# Fitting a nanobody to a HicA family toxin

The nanobody covered a mostly helical surface of a HicA family addiction module toxin from a Bacteroidales bacterium, where a hydrophobic patch lay beside an acidic loop. All structures and outcomes described here were predicted by computation, and none was measured in an experiment.

Target sequence: MKFKIKINEDTSFSDIRLELENLRAAPVTEIPLNHLRKIIEFLGASEVPASGSSVRFRHHILDDHPYYHGYFQIHKIHKGGDKDQIKKNDYSRILHPTLITIIELLEK

Starting nanobody: QVQLVESGGGLVQAGGSLRLSCTASGRTDSIGVTAWFRQAPGKERDRVSAIRIEDGSTWYHDSVKGRFTISRDNAKNTVYLQMNSLKPEDTAVYYCAASLANRLKDVSDAQYWGQGTQVTVSS

Structure prediction before any mutation:
């Protein structure tokens, strides 16, 4: 399975929503971390320092959110180099709803 | 929150130059993209130029390429639009806009807008 989305100035939030759903529906157990990074950074989040297997992001639209307080994170599966992965279940339960929330706030 | 204030508009002869400024205040570190839009009478508000804050990459509408330059001064939280070789068809209200994402192509992508500044180019 190839994890590809062309992200450029023509990419819409509808395109991102479609990709997020395609990832949730995909018959895989892991998603490449770098694929998710492209989406996260397109939405305006910045990666920040974290410990261990944590990958942590800052998004200003979340600063006043009562749960996120400006930050979100997920654990990676270390594979080395550019091959780190995210468990599909963690994407679906944690990252997918977080990214949808960010999109909803940006469109508000 | 972010506030945007434009300045630098005015009346200029065709072939002349103007420099627009957009100064941001508030949570300015949240801005992902700043863009200039313009709206001429009877027309929709169209994107003229944009600059992505993270890497400084720029975009220009074909009708302004080679004549307009967008730039930023991070210390002043200010984005500039240098407009050279102005034409009567550049006459419009120019608006500064900011997105908290790394996209600002359409009007609906902006979370914050300035008040607008009039640019009038006479022949």
């Amino acid at each position: 399975m190839k994890f590809k989305i062309k992200i450029n100035e023509d990419t819409s939030f509808s395109d991102i929503r479609l990709e997020l759903e395609n990832l949730r529906a995909a018959p895989v157990t892991e998603i490449p971390l770098n694929h998710l990074r492209k989406i996260i950074e397109f939405l305006g989040a910045s990666e920040v320092p974290a410990s261990g297997s944590s990958v942590r992001f800052r998004h200003h639209i979340l600063d006043d959110h009562p749960y996120y307080h400006g930050y979100f994170q997920i654990h990676k599966i270390h594979k080395g180099g550019d091959k780190d992965q995210i468990k599909k279940n963690d994407y679906s339960r944690i990252l997918h709803p977080t990214l949808i929330t960010i999109i909803e706030l940006l469109e508000k | 929150q972010v506030q945007l204030v434009e300045s630098g508009g005015g009346l200029v002869q065709a072939g002349g130059s103007l420099r627009l400024s957009c100064t941001a205040s508030g949570r300015t570190d949240s801005i992902g993209v700043t863009a200039w839009f313009r709206q001429a009478p009877g027309k929709e508000r169209d994107r003229v130029s944009a600059i992505r804050i993270e890497d400084g990459s720029t975009w220009y509408h074909d009708s302004v390429k080679g004549r307009f330059t967008i730039s930023r001064d991070n210390a002043k939280n200010t984005v500039y639009l240098q407009m050279n070789s102005l034409k009567p068809e550049d006459t419009a209200v120019y608006y500064c806009a900011a997105s908290l994402a790394n996209r600002l192509k359409d009007v609906s992508d902006a979370q914050y807008w300035g008040q607008g500044t009039q640019v009038t180019v006479s022949s």

The binder's CDR3 loop lay across the patch, with Leu100 against target Ile61, Ala101 against Phe13, Leu43 and Leu106, and Asn102 and Arg103 against Phe42. Binder Arg47, Trp59, Arg103 and Lys105 met the acidic loop around target Glu9 and Asp10, while CDR1 reached target His60 and Asp63. Each candidate was built on the best design so far, the incumbent, and compared with it.

## CDR3 and the hydrophobic patch

The first candidate, L100F, scored far below the starting design. Leu100 had rested against target Ile61, but with phenylalanine the nanobody could not be placed reliably. The site may lack room for a rigid ring.

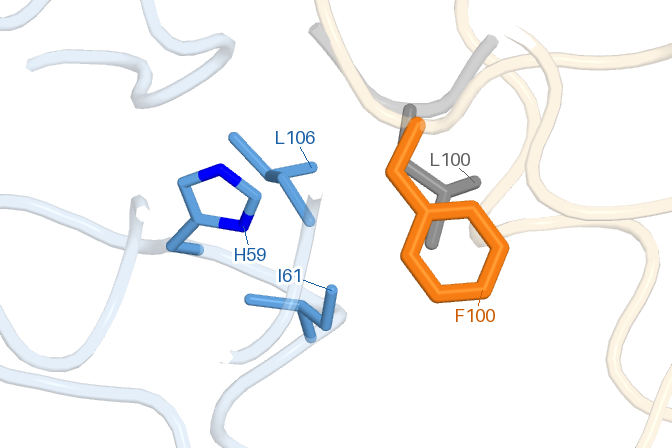
L100F, with the old side chain in gray, the new one in orange, and target His59, Ile61 and Leu106 in blue. The close-ups each come from a single predicted structure, whose polar contacts are dashed; a bond that most other predictions lack is treated as absent in the text.

Combining R27F, D29S and R103Y sent computed binding sharply down. Arg27 had formed a salt bridge with target Asp63, Asp29 had grazed His60, and Arg103 had hydrogen-bonded to the backbone of Glu9 and Thr11. No dependable complex emerged, so the loss of the arginines was only a plausible cause.

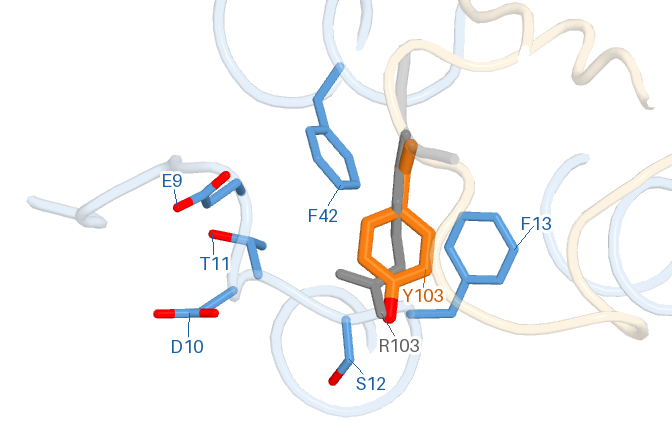
R103Y beside the target stretch from Glu9 to Phe13 and target Phe42.

For L100Y, N102K and R103E together, the predicted effect was strongly negative. These substitutions altered the partners of target Ile61, Glu41 and Phe42, and left the binding mode uncertain. Glutamate at 103 might be repelled by the acidic loop, although its share could not be separated.

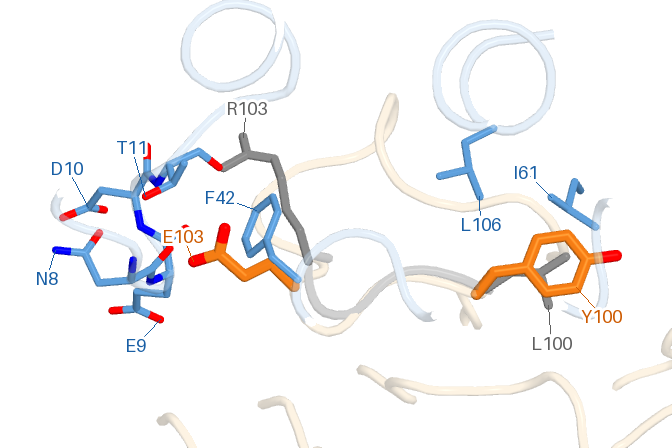
L100Y and R103E laid onto the earlier design's pose, near target Glu9, Asp10, Phe42 and Ile61.

## CDR1 and CDR3 around the target helices

With G32L, computed binding went up by a large margin. Gly32 in CDR1 had made no lasting contact, whereas leucine lay against target Gly44. Binder Arg27 and Gln111 also gained packing against target Asp63 and Leu106, respectively. A surface glycine leaves backbone exposed, and covering it with a nonpolar side chain probably helped. This candidate became the incumbent.

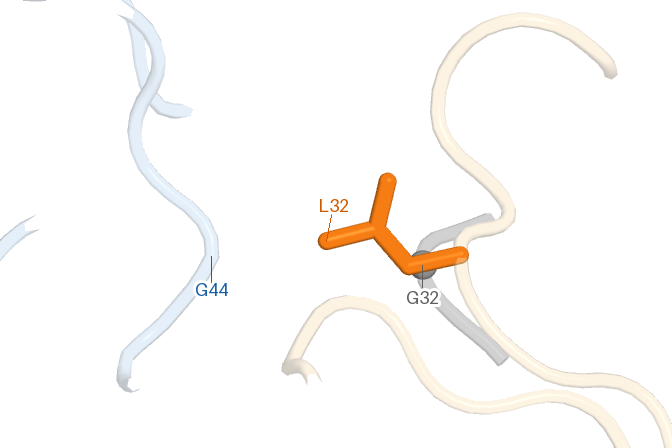
G32L next to target Gly44.

R103Q scored below the new incumbent. Glutamine kept the hydrogen bond to the target's Thr11 backbone and the contact with Phe42, but no longer touched Ser12, and binder Arg27 lost its packing against Asp63. Arginine's greater reach and positive charge seemed to suit the acidic loop better.

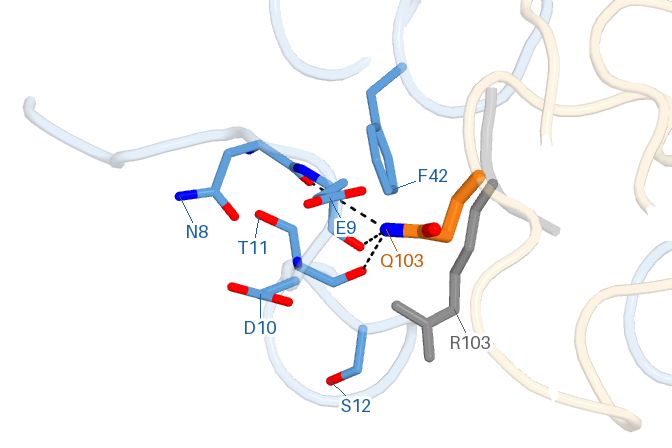
R103Q with target residues Asn8 to Ser12 and Phe42.

On its own, L100Y had a strongly negative predicted effect. Replacing the leucine that touched target Ile61 again left no trustworthy arrangement of the two proteins. Phenylalanine and tyrosine had now each done this alone, suggesting that aromatic bulk fitted poorly here.

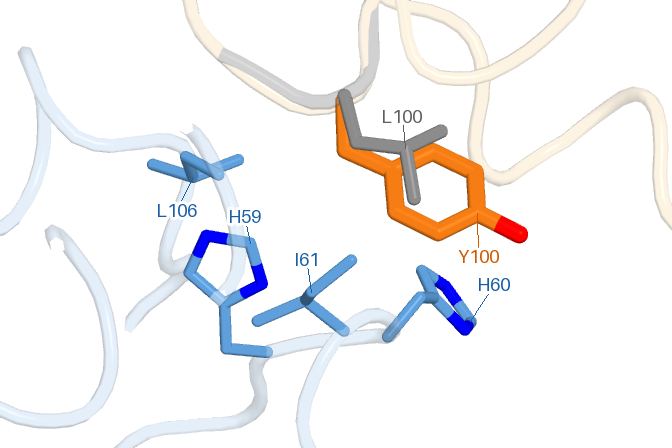
L100Y near target His59, His60, Ile61 and Leu106.

The pair R27K and N102Q scored above the incumbent, and both were carried forward. Lys27 kept the salt bridge to target Asp63 without arginine's close approach to target Arg58, which may have eased repulsion. Gln102 lost a hydrogen bond to the target's Glu41 backbone but retained the packing and backbone-to-backbone bond with Phe42. Binder Arg103 also gained a bond to the target's Asp10 backbone. Neither substitution could be credited alone.

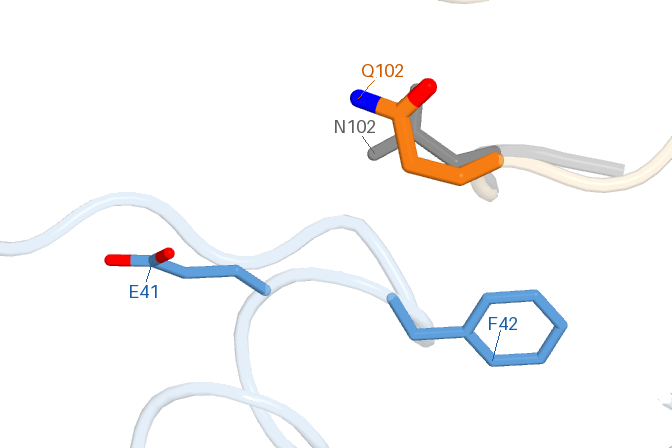
N102Q alongside target Glu41 and Phe42.

## The acidic loop and other polar contacts

Computed binding went up with V33L, S57T and D106E, and this candidate took over as incumbent. None of these binder positions touched the target steadily, before or after. Binder Trp59 regained the hydrogen bond and packing with target Glu9 seen in the starting design. An indirect effect on loop shape was possible, but the contacts did not reveal which substitution mattered.

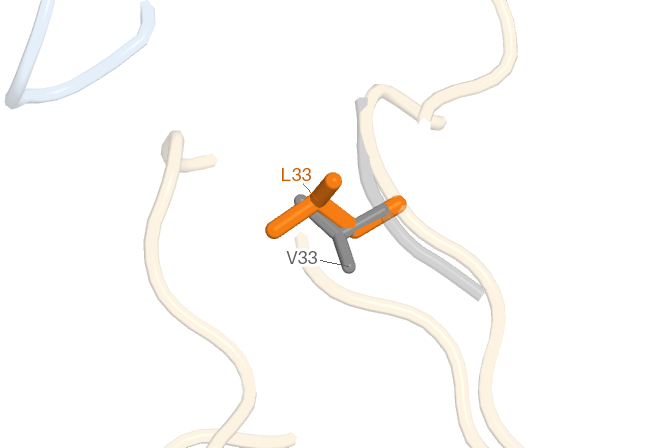
V33L, with no target residue near enough to be drawn.

Q102R with K105D scored far below the incumbent. Arg102 preserved the contacts with target Phe42 and added a bond to the Glu41 backbone. Asp105, however, lost lysine's salt bridge to target Asp10, and binder Arg47 and Trp59 both let go of Glu9. Reversing a charge beside the acidic loop was the likelier cause.

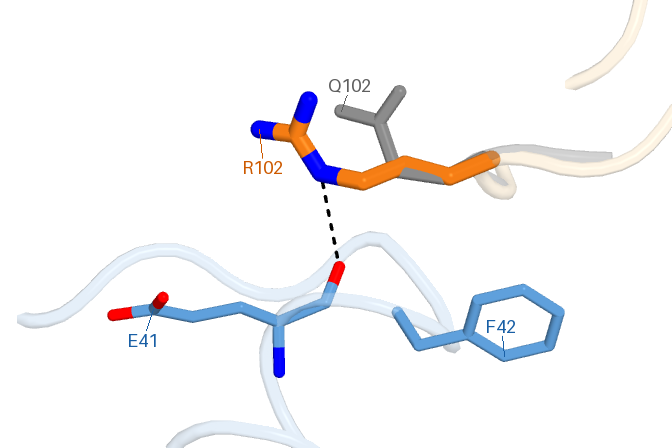
Q102R alongside target Glu41 and Phe42.

The predicted effect of D29E, S30D and K105A was strongly negative. Glu29 lost a faint contact with target His60. Asp30 kept serine's packing on that histidine and added a hydrogen bond, but brought its negative charge close to target Asp63. Ala105 gave up the salt bridge to target Asp10. The electrostatic costs may have outweighed the new bond.

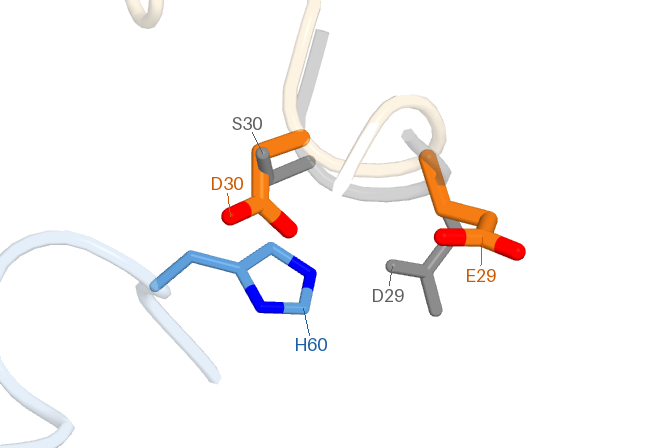
S30D and D29E with target His60.

## Packing around target His60 and Leu106

Q111W drove computed binding far down. Glutamine had touched target Leu106 and hydrogen-bonded to its backbone. Tryptophan spread across target Ile61, Leu105, Leu106 and Lys108 but lacked that bond. Broader contact apparently did not make up for a well-placed polar interaction.

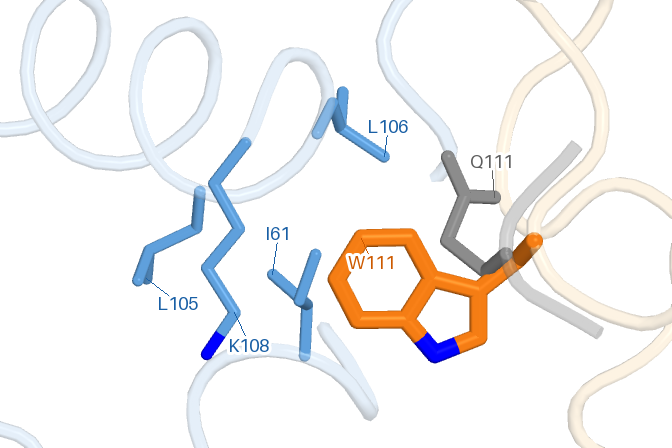
Q111W among target Ile61, Leu105, Leu106 and Lys108.

A candidate carrying K27Y, S30W and Q102D scored far below the incumbent. Tyr27 traded the salt bridge with target Asp63 for contact with His60, which binder Leu100 now also touched. Trp30 reached target Arg58 as well as His60, and Asp102 held on to Phe42. The lost charge pair or crowding around the histidine could have been responsible.

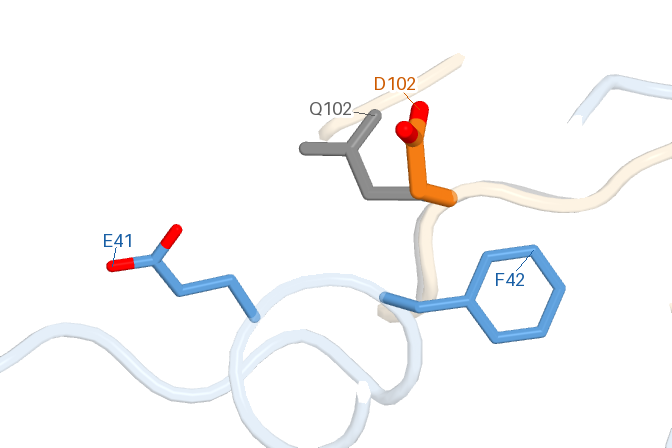
Q102D alongside target Glu41 and Phe42.

After A101P, computed binding went steeply down. Proline still met target Phe13 and Leu43 but lost Leu106. Binder Leu100 picked up target His59 and Leu106, while binder Leu32 came away from Gly44. Proline restricts the backbone, so it may have changed how the nanobody sat.

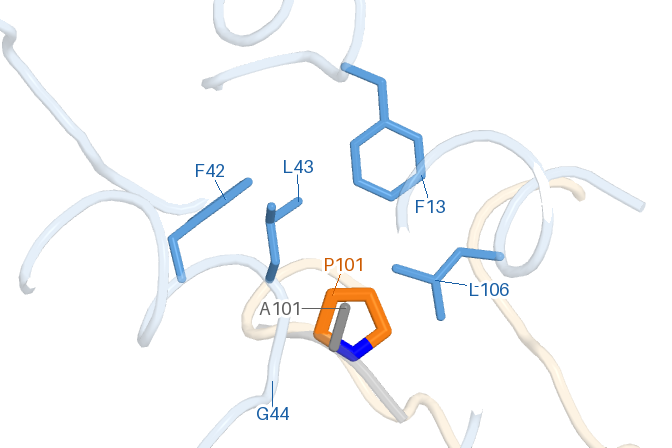
A101P amid target Phe13, Phe42, Leu43, Gly44 and Leu106.

Together, S30G and A101Q had a large negative predicted effect. Gly30 only brushed target His60, where serine had packed. Gln101 kept alanine's hydrophobic neighbours, while binder Arg103 lost target Ser12. Placing a polar amide among nonpolar residues was probably costly, though the glycine may also have contributed.

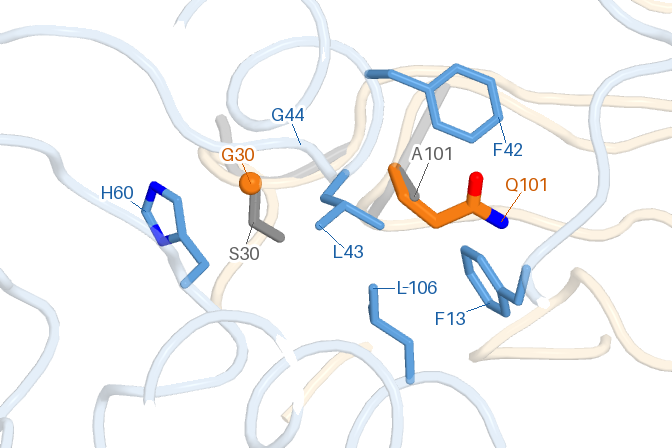
A101Q and S30G with target residues including Phe13, Leu43, His60 and Leu106.

## From target Glu9 to the hydrophobic patch

W59H left computed binding essentially unchanged, and the incumbent kept its tryptophan. The binder's new histidine likewise lay against target Glu9 and hydrogen-bonded to it, suggesting that either ring could supply the donor.

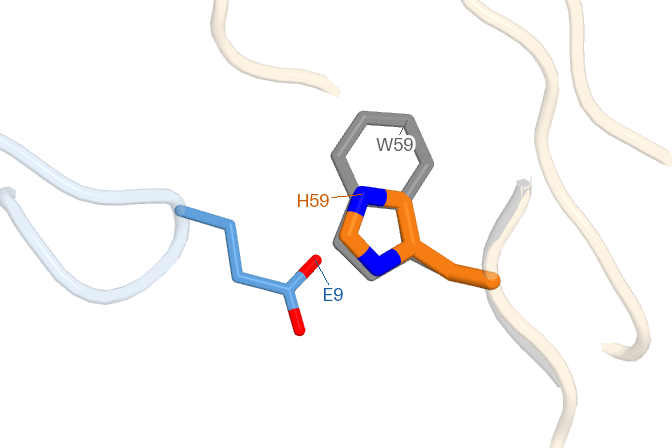
W59H next to target Glu9.

L100V plus R103S scored far below the incumbent. Valine only skimmed target Ile61 and nearby residues. Serine lost arginine's bonds to the target backbone at Glu9 and Thr11 and scarcely reached Phe42. Both side chains appeared too short for their sites.

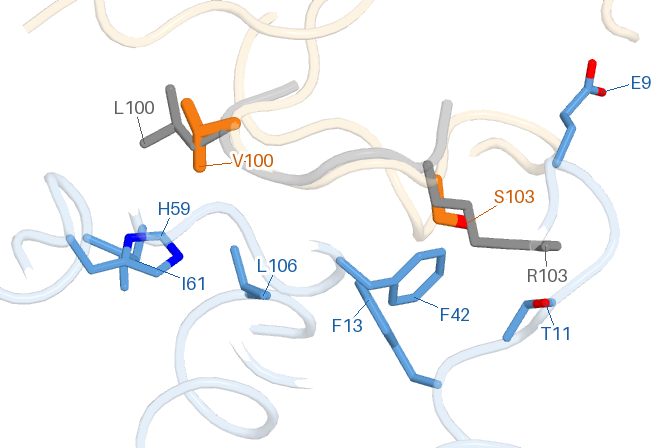
R103S and L100V with target residues including Glu9, Thr11, Phe42 and Ile61.

With A101W and R103Y, the predicted effect was strongly negative. Ala101 had nestled in the target's hydrophobic patch and Arg103 had gripped the acidic loop, but the aromatic pair yielded no reliable complex. Excess bulk was a reasonable guess, with no new contacts to confirm it.

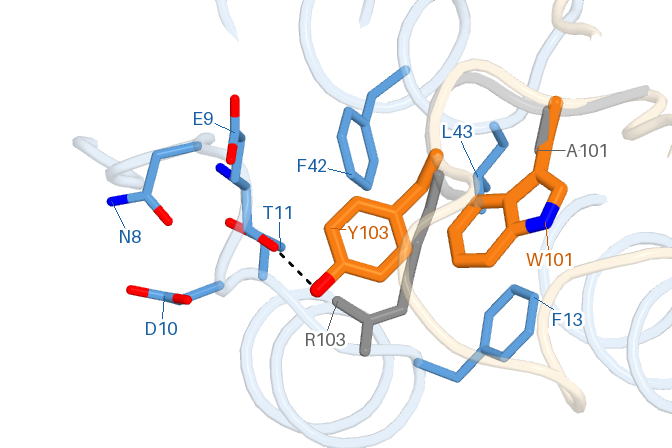
R103Y and A101W with target residues including Glu9, Thr11, Phe13, Phe42 and Leu43.

## The whole interface

The best design carried R27K, G32L, V33L, S57T, N102Q and D106E. It scored far above the starting nanobody, and its interface, which also included a hydrogen bond from binder Gln1 to target Asp64, was predicted with confidence.

Final nanobody: QVQLVESGGGLVQAGGSLRLSCTASGKTDSILLTAWFRQAPGKERDRVSAIRIEDGTTWYHDSVKGRFTISRDNAKNTVYLQMNSLKPEDTAVYYCAASLAQRLKEVSDAQYWGQGTQVTVSS

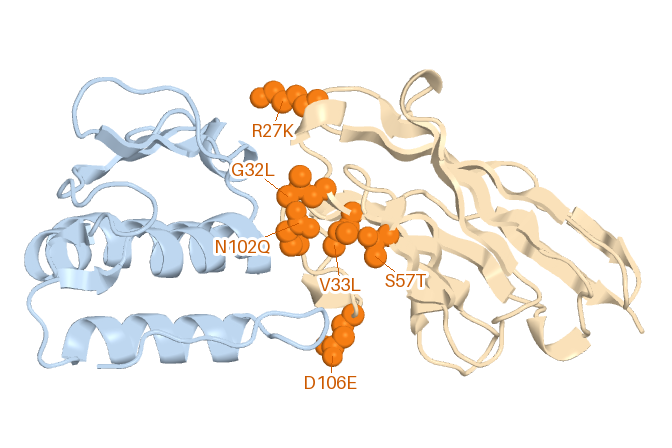
The final complex, with the target in pale blue, the binder in pale orange and the substituted side chains as orange spheres.

On the hydrophobic patch, the predictions favored closely fitted nonpolar side chains: leucine at binder position 100 against target Ile61, a small alanine at 101 against Phe13, Leu43 and Leu106, and leucine at 32 over Gly44. Position 102 bonded to target Phe42 through its backbone with several different side chains, and glutamine was the one retained.

Around the patch, they favored positive charges facing the target's acids: Lys27 at Asp63, Arg47 at Glu9 and Lys105 at Asp10, with Arg103 reaching the acidic loop's backbone. They also favored a hydrogen-bonding ring at binder position 59 and glutamine at 111, with serine retained at 30.

The predictions argued against aromatic rings at binder position 100, proline at 101, replacing Arg103, and tryptophan at 111. On the less direct evidence of combined substitutions, they also discouraged larger side chains at 101 and giving up the positive charge at 27 or 105.